Side-chain swaps in a minibinder against the flagellar protein FliS

The target was FliS from Planctomycetota: MSTNLNREYLEARVQTANSAQLHLMLLDGALRFGREAEKAVLRQDELAAHPALMRTLDIVEELLVGVKDQKTDLNAKLAKLYEFVYARLTSVYVNLDKQLMADALRVLEFQRETWRQACEKLTTEARDESAAAKPATKTAAPKPHLGGSPVTTPGLTLEA

The starting design was a 63-residue minibinder: MSKLRKILSSMSPEDGVEFLVDLIIAIVEGDDDDGELGEDFREMGDSEAQEAFVDYLVEALRQ

This is the structural model for those sequences.
């Protein structure tokens, strides 16, 4: 009964809508350092490649920690992808293999674009619901519409 | 049009994402067990595979 509310409170504090944006920011960071590493790998510049690879690996590990925090079917699939990327990058650290580097980046780029579009769709759906719904589905909790409207603030939203 | 497109269209978003994860890893590893699907994935382009992932991800994030 109230166990769900406690968990939701904790999740709201840590896992608000910001968790998807945080995941996307981590993917952006991984790609920035990963592309830096790729440039060094293409030159076979081990001294430049290793620091960039280590930063990329750190971020991929952070992605893995994040997806393993909650055991869902989605997170299991994401962990599989990021474990693959991690393994490829550790091999690149050893051998500066250009193909393995490109493999890792290809997966990261796919995921980054996937998360970018997902975040955008969620934002667009909220706006479309507002705009298309002059009658706005009238859900009992119309909190999506509230963004930053001090005039219509809390007195409106707390029907509960 | 392609075999991959037909397969994905017959799946739920969740099943499609699982299939795509396995396929992406196999293609990237250079696994040739089923090169037909690898060719279909490349021909389809990332955008259709992207759409399947995006649909599943949005659904999961919405709960």
């Amino acid at each position: 009964m109230s166990t769900n509310l406690n968990r939701e409170y904790l999740e709201a504090r840590v896992q608000t809508a910001n968790s998807a944006q945080l995941h996307l920011m981590l993917l952006d960071g991984a790609l920035r350092f990963g592309r830096e590493a790729e440039k060094a790998v293409l030159r076979q510049d081990e001294l430049a490649a290793h620091p960039a690879l280590m930063r990329t690996l750190d971020i991929v590990e952070e992605l893995l920690v994040g997806v393993k925090d909650q055991k869902t079917d989605l997170n299991a699939k994401l962990a599989k992808l990021y474990e693959f990327v991690y393994a490829r990058l550790t091999s690149v650290y050893v051998n500066l293999d250009k193909q393995l580097m490109a493999d890792a980046l290809r997966v990261l780029e796919f995921q980054r674009e996937t998360w970018r579009q997902a975040c955008e769709k969620l934002t667009t759906e909220a706006r479309d619901e507002s705009a298309a719904a002059k009658p706005a589905t009238k859900t009992a909790a119309p909190k999506p519409h509230l963004g930053g409207s001090p005039v219509t603030t809390p007195g409106l939203t707390l029907e509960a | 049009m392609s075999k991959l497109r037909k397969i994905l269209s017959s799946m739920s978003p969740e099943d499609g994402v699982e299939f795509l994860v396995d396929l992406i890893i196999a293609i990237v590893e250079g696994d040739d067990d089923d090169g037909e699907l690898g060719e279909d994935f490349r021909e389809m382009g990332d955008s259709e595979a992207q759409e399947a992932f995006v649909d599943y991800l949005v659904e999961a994030l919405r709960q």

The site lay on the target's helices, where Leu74, Leu81, Phe84, Phe110, Trp115 and Ala118 formed a nonpolar surface among charged residues such as Lys77, Lys80, Lys121 and Glu125. The binder met it with its second and fourth helices. All structures and outcomes here were computed, not measured. Each candidate was made from and compared with the reference, the best design up to that point.

The first candidate carried L23Y, and its predicted affinity was higher than that of the starting design. Neither leucine nor tyrosine touched the target consistently, so any effect was probably indirect. Nearby, binder Phe53 gained contact with target Leu78 and binder Val54 with target Ala118, while binder Ala49 left target Phe110. This became the reference.

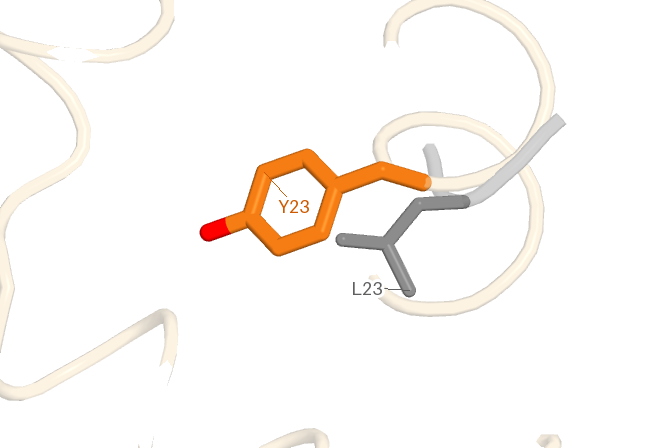
L23Y, with the old side chain gray and the new one orange; target residues, blue in these close-ups, are too distant to appear. These views use one predicted model apiece and draw its polar contacts as dashes; a bond that most other predictions lack is treated as absent in the text.

The E14D and I25V candidate was modelled as a weaker binder and was dropped. Binder Glu14 had touched target Asp73, and Ile25 had rested against target Lys80, Leu81 and Phe84. Both swaps removed a carbon, which may have cost reach, but the new complex was too uncertain to show it.

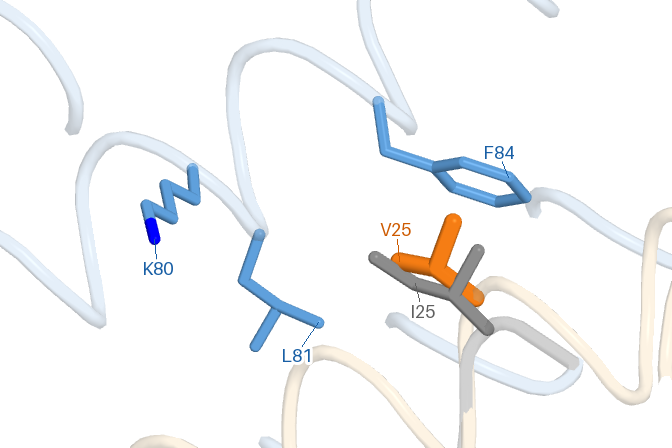
I25V beside target Lys80, Leu81 and Phe84.

With E18W, V28N and F53T, the binder was predicted to bind far more loosely, and no reliable placement emerged. Binder Glu18 had paired with target Lys77, Val28 had met target Phe84 and Asp103, and Phe53 had covered target Leu78, Phe110 and Thr114. Losing a charge and making two nonpolar positions polar could each have hurt. The reference stayed.

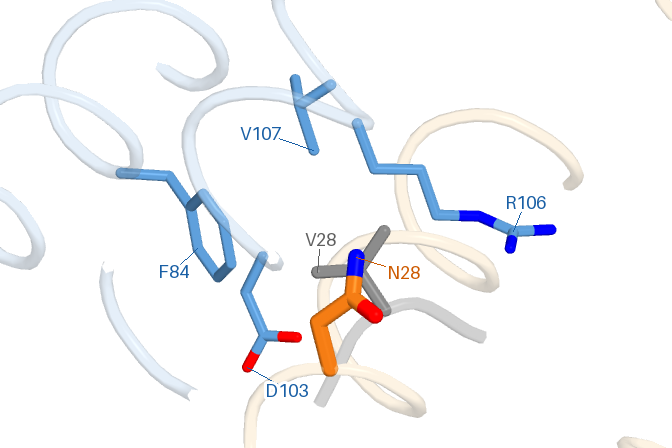
V28N among target Phe84, Asp103, Arg106 and Val107.

Judged against the reference, the candidate with E18M, D22G, I27T and V54M had a far looser predicted hold and was discarded. Its position was unresolved. The swaps removed the binder acids that had paired with target Lys77 and Lys80, put helix-destabilizing glycine into a helix, altered a marginal contact with target Arg106, and lengthened the side chain facing target Ala118. Their separate costs were unknown.

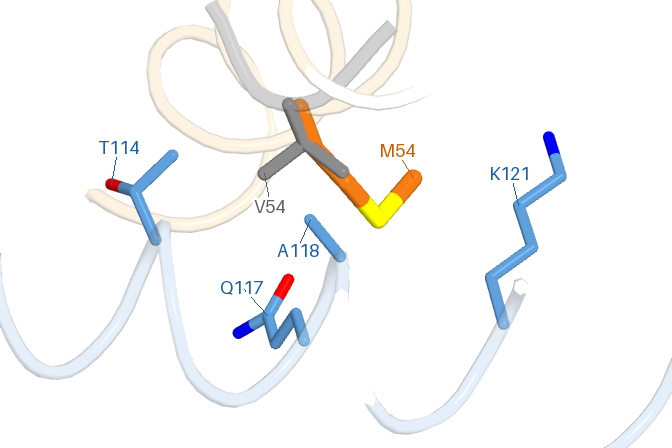
V54M beside target Thr114, Gln117, Ala118 and Lys121.

L57I, tried alone, was predicted to reduce affinity and was not kept. Binder Leu57 had nestled against target Trp115 and Ala118. Isoleucine is equally large but branches nearer the backbone, so shape probably mattered here, although the model could not place this candidate with confidence.

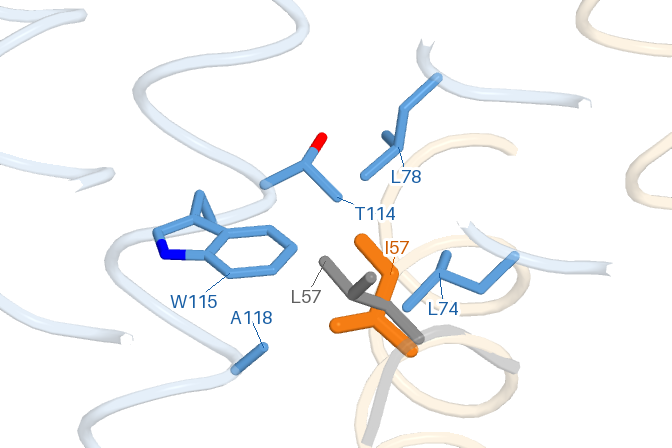
L57I among target Leu74, Leu78, Thr114, Trp115 and Ala118.

For V28A with D46E, the computed affinity rose. Binder Val28 had touched target Phe84 and Asp103, whereas the smaller alanine lay against target Arg106. Binder Glu46 only grazed target Arg106 and Phe110, much as the aspartate had grazed Phe110. Alanine and glutamate both favor helices more than the residues they replaced, which may have helped. The pair entered the reference, although binder Glu18 lost its salt bridge to target Lys77.

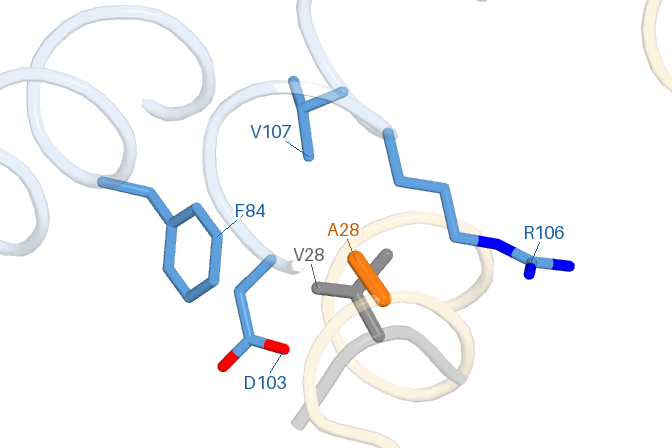
V28A near target Phe84, Asp103, Arg106 and Val107.

The candidate with I24M, Q50H and V54T was a weaker binder in the model and was set aside. Binder Met24 reached beyond target Phe110 to Leu81 and Val107, and Thr54 formed hydrogen bonds to target Gln117 and the Thr114 backbone. However, His50 traded the glutamine's hydrogen bond to the target Phe110 backbone for one to Thr114, and binder Glu29 lost its salt bridge to target Arg88. The added contacts apparently did not repay these losses or the cost of burying a hydroxyl.

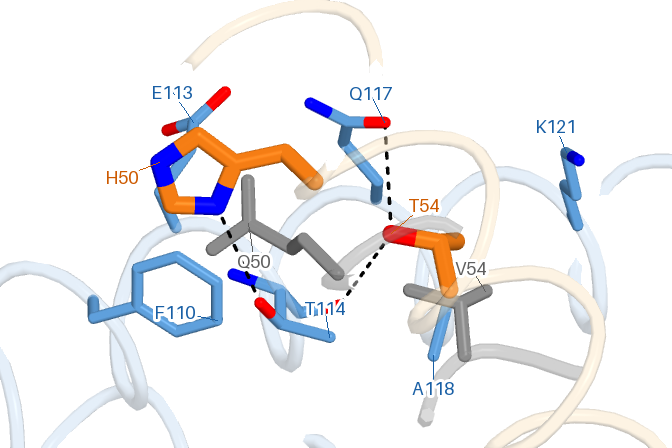
Q50H and V54T along target Phe110, Glu113, Thr114, Gln117, Ala118 and Lys121.

Given I24V, E29T, F53Y and V58I, the binder was expected to bind more tightly, and all four were carried forward. Binder Tyr53 left target Leu78 but kept Phe110 and Thr114, and its hydroxyl allowed a hydrogen bond to target Gln111. Binder Ile58 offered more nonpolar bulk to the same target residues, Ala118, Lys121 and Leu122. Binder Val24 added target Val107 to its Phe110 contact, while Thr29 kept target Phe84 but gave up the bridge to Arg88. Binder Glu18 now paired with target Lys77 and Lys80. No single swap could be credited.

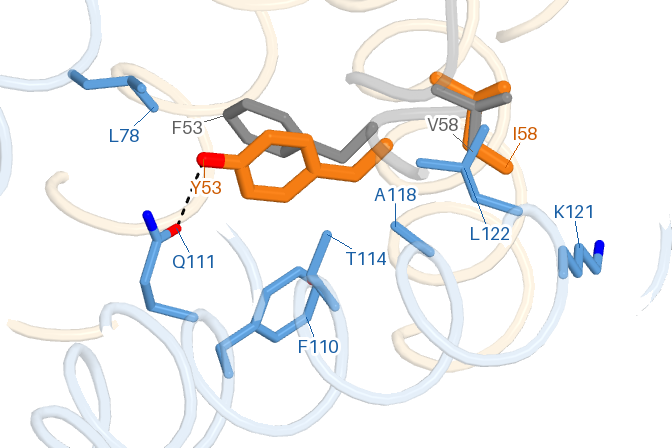
F53Y and V58I with target Leu78, Phe110, Gln111, Thr114, Ala118, Lys121 and Leu122.

Next came D15S, D55S, L61I and Q63L, whose modelled hold was much looser than the reference's. Binder Ser15 removed a like-charge approach to target Asp73, but Ser55 forfeited the salt bridge to target Lys121, and Ile61 kept target Trp115 while losing Leu74. Binder position 63 stayed free of the target. The losses on the fourth helix plausibly outweighed any relief, and the swaps were dropped.

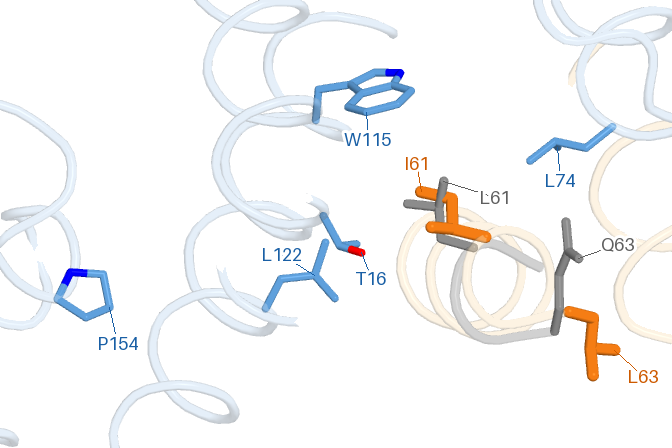
L61I and Q63L with target Thr16, Leu74, Trp115, Leu122 and Pro154.

The combination of V21N, G38L and S47E was classed by the prediction as affinity-enhancing and became the reference. Binder Val21 had leaned on target Lys80 and Leu81; asparagine kept Leu81 and hydrogen-bonded to the target Lys77 backbone. Binder positions 38 and 47 made no lasting contact, though both swaps could have steadied their helices. Binder Ile25 regained target Leu81 and Thr29 reached target Asp103, while the bridge from binder Asp22 to target Lys80 disappeared.

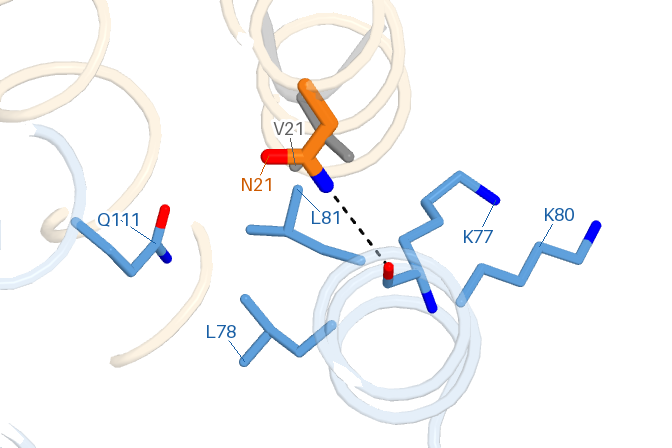
V21N near target Lys77, Leu78, Lys80, Leu81 and Gln111.

With N21Y, Y23V and V54H, predicted affinity fell steeply, so the reference stood. No dependable structure resulted. Rings replaced binder Asn21, with its hydrogen bond to the target backbone, and Val54, which had fitted among target Thr114, Gln117, Ala118 and Lys121, so crowding was a possible cause. Binder Tyr23, which by then touched target Phe110, was also lost.

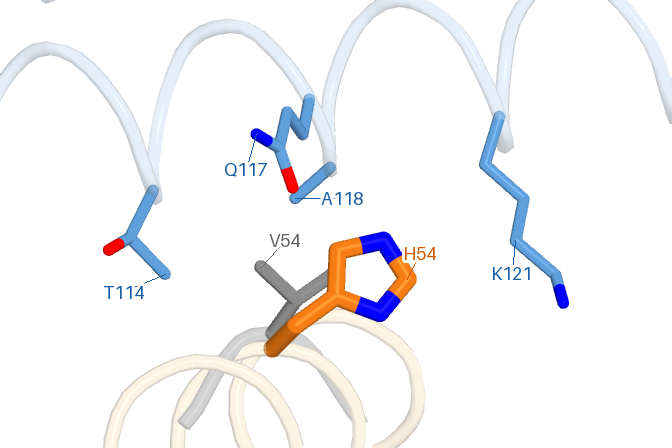
V54H facing target Thr114, Gln117, Ala118 and Lys121.

I58R alone gave a far weaker binder in the model and was rejected. The arginine gained a salt bridge to target Glu125 and still touched Lys121 and Leu122, but it lost the isoleucine's contact with target Ala118. This suggested that compact nonpolar filling was worth more here than an ion pair, particularly one that brought a positive charge close to target Lys121.

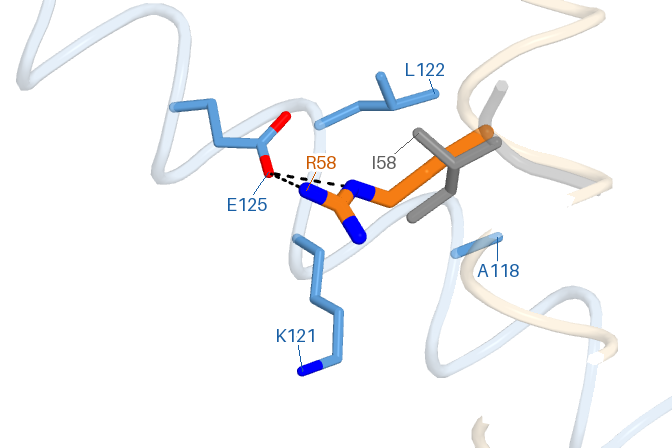
I58R with target Ala118, Lys121, Leu122 and Glu125.

The E18W and A28E candidate was predicted to bind much more loosely and went no further. Binder Trp18 still lay against target Lys77 but could not form the salt bridge. Binder Glu28 lost the alanine's contact with target Arg106, perhaps being too long or repelled by target Asp103. Binder Glu14 and Val17 also came away from target Leu74.

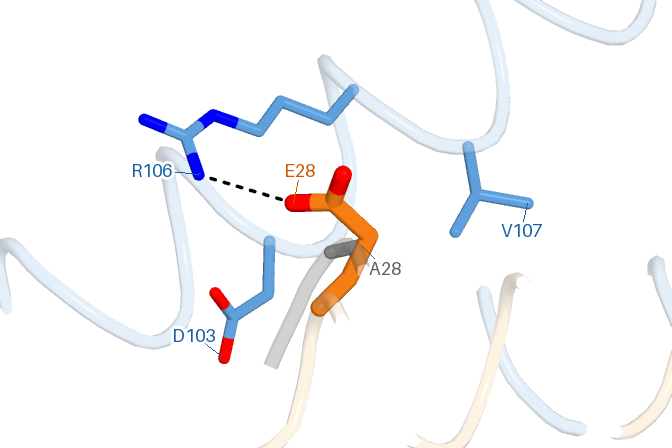
A28E near target Asp103, Arg106 and Val107.

Against the reference, S9Y with M44I had a firmer computed hold, and both swaps were adopted. Neither binder position engaged the target before or after. The only new contact was a hydrogen bond from the backbone of binder Ala28 to target Arg106. A subtle change in the binder's fold was conceivable, but the contacts did not establish a cause.

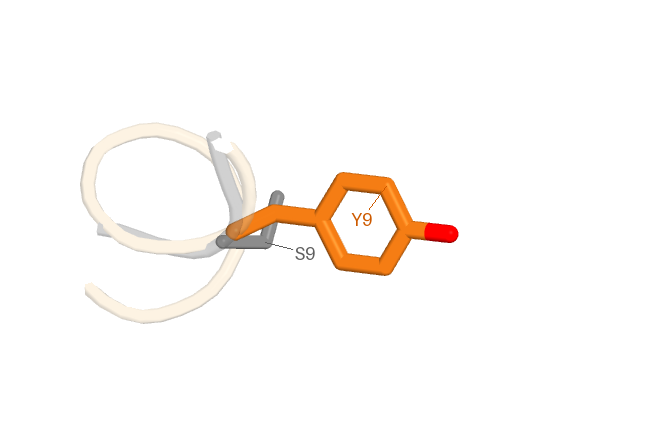
S9Y, with no target residue close enough to draw.

Together, A49S, Y53L, D55N and L61M were strongly affinity-reducing in the prediction and were abandoned. Binder Leu53 kept only target Phe110, losing Thr114 and the hydrogen bond to Gln111. Binder Asn55 replaced the salt bridge to target Lys121 with a neutral hydrogen bond, and Ser49 lost a faint contact with target Phe110. Binder Met61 added target Thr16 to Leu74 and Trp115, apparently too little to compensate.

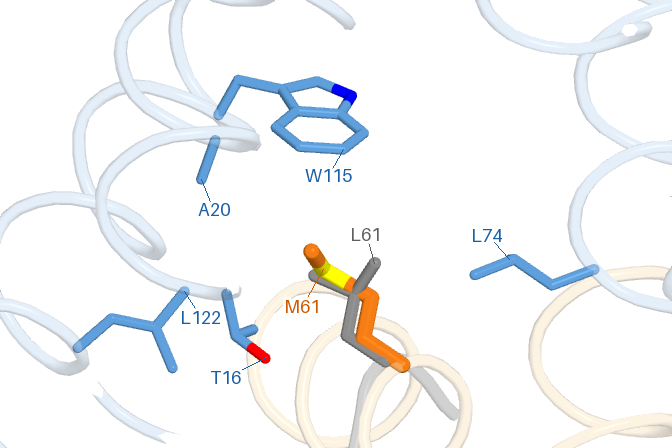
L61M among target Thr16, Ala20, Leu74, Trp115 and Leu122.

For E18Q with E46A, the expected affinity was far lower, and the reference was retained. Binder Gln18 preserved the glutamate's shape and its contact with target Lys77, but not the salt bridge to target Lys80. Binder Ala46 only brushed target Phe110, where glutamate had by then settled. The result pointed toward a need for charge at 18, though the second swap prevented a clean test.

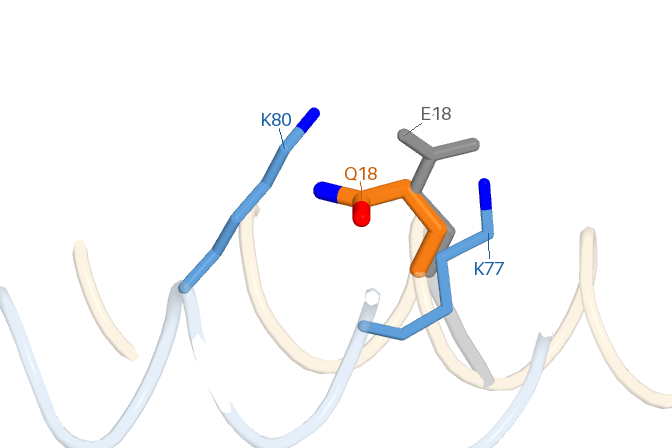
E18Q beside target Lys77 and Lys80.

The G35D and R42S candidate came out as a weaker modelled binder and was not adopted. Both binder positions lay away from the target, yet the hydrogen bond from the binder Ala28 backbone to target Arg106 vanished. Losing a flexible loop glycine and adding net negative charge might have disturbed the fold, but the contacts gave little explanation.

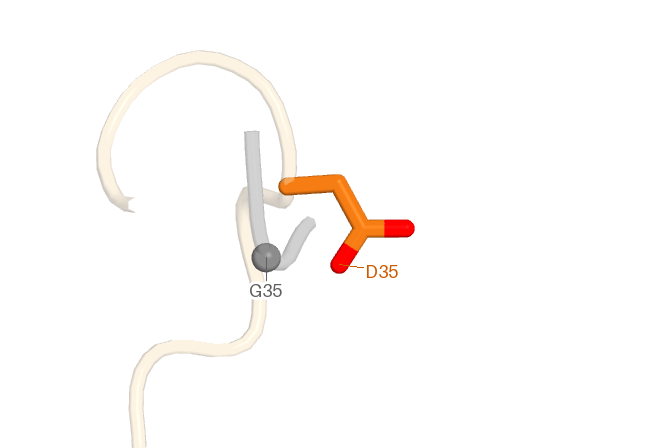
G35D, with no target residue within drawing range.

Carrying V17I, V24I and Y53F, the binder was predicted to bind more loosely, leaving the reference unchanged. Binder Ile17 extended from target Leu74 to Lys77 and Leu78, and Ile24 kept the valine's partners, target Val107 and Phe110. Binder Phe53 retained target Phe110 but lost Thr114 and Gln111, hydrogen bond included, and binder Leu61 left target Leu74. This was consistent with a useful tyrosine hydroxyl, without isolating it.

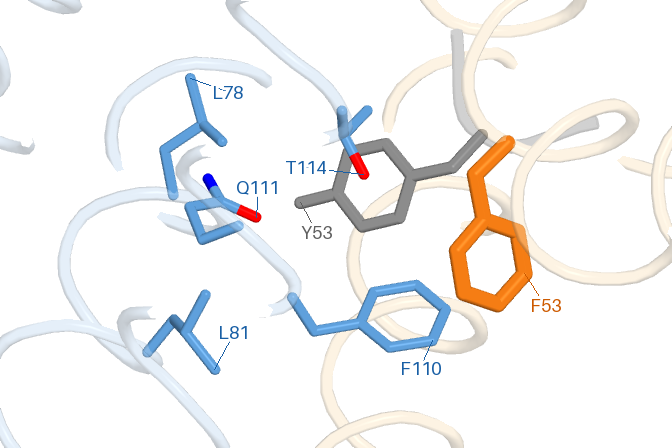
Y53F near target Leu78, Leu81, Phe110, Gln111 and Thr114.

The best design overall was the one produced by adding S9Y and M44I. It also carried L23Y, V28A, D46E, I24V, E29T, F53Y, V58I, V21N, G38L and S47E. Its modelled interface was confident, and it was predicted to bind far better than the start.

Its sequence was: MSKLRKILYSMSPEDGVEFLNDYVIAIATGDDDDGELLEDFREIGEEEAQEAYVDYLIEALRQ

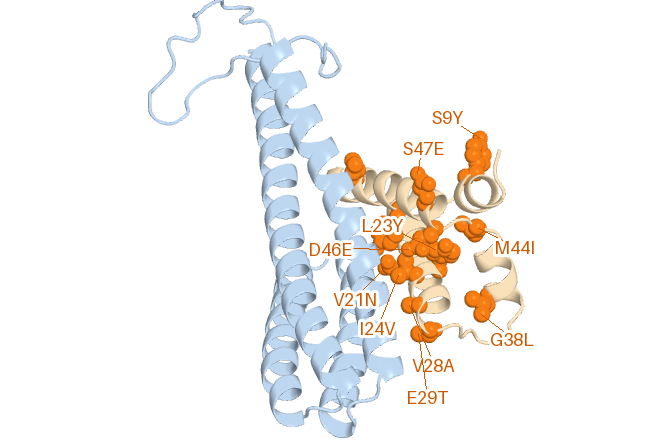
The final complex, with the target pale blue, the binder pale orange and the side chains changed from the start as orange spheres.

On the binder's fourth helix, the predictions favored a close-fitting nonpolar run: Val54 and Ile58 over target Ala118, and Leu57 and Leu61 against target Leu74 and Trp115. Beside it they favored Tyr53 and Gln50, which combined contact with target Phe110 and hydrogen bonds to target Gln111 and Thr114, and an acid at binder position 55 for target Lys121. On the second helix, they favored an acid at 18 for target Lys77 and Lys80, Asn21 toward the target Lys77 backbone, Val24 against target Val107 and Phe110, Ile25 against target Leu81 and Phe84, and a small residue at 28 beside target Arg106.

The clearest things to avoid, each tested alone, were isoleucine at binder position 57 and arginine at 58. Candidates that neutralized 18 or 55, replaced Val54 or Leu61, or put a polar side chain at 28 also lost predicted affinity, though always alongside other swaps. Salt bridges to target Arg88 and from binder Asp22 appeared dispensable. Throughout, the predictions seemed to reward fit more than added contacts, and they also responded to swaps well away from the interface.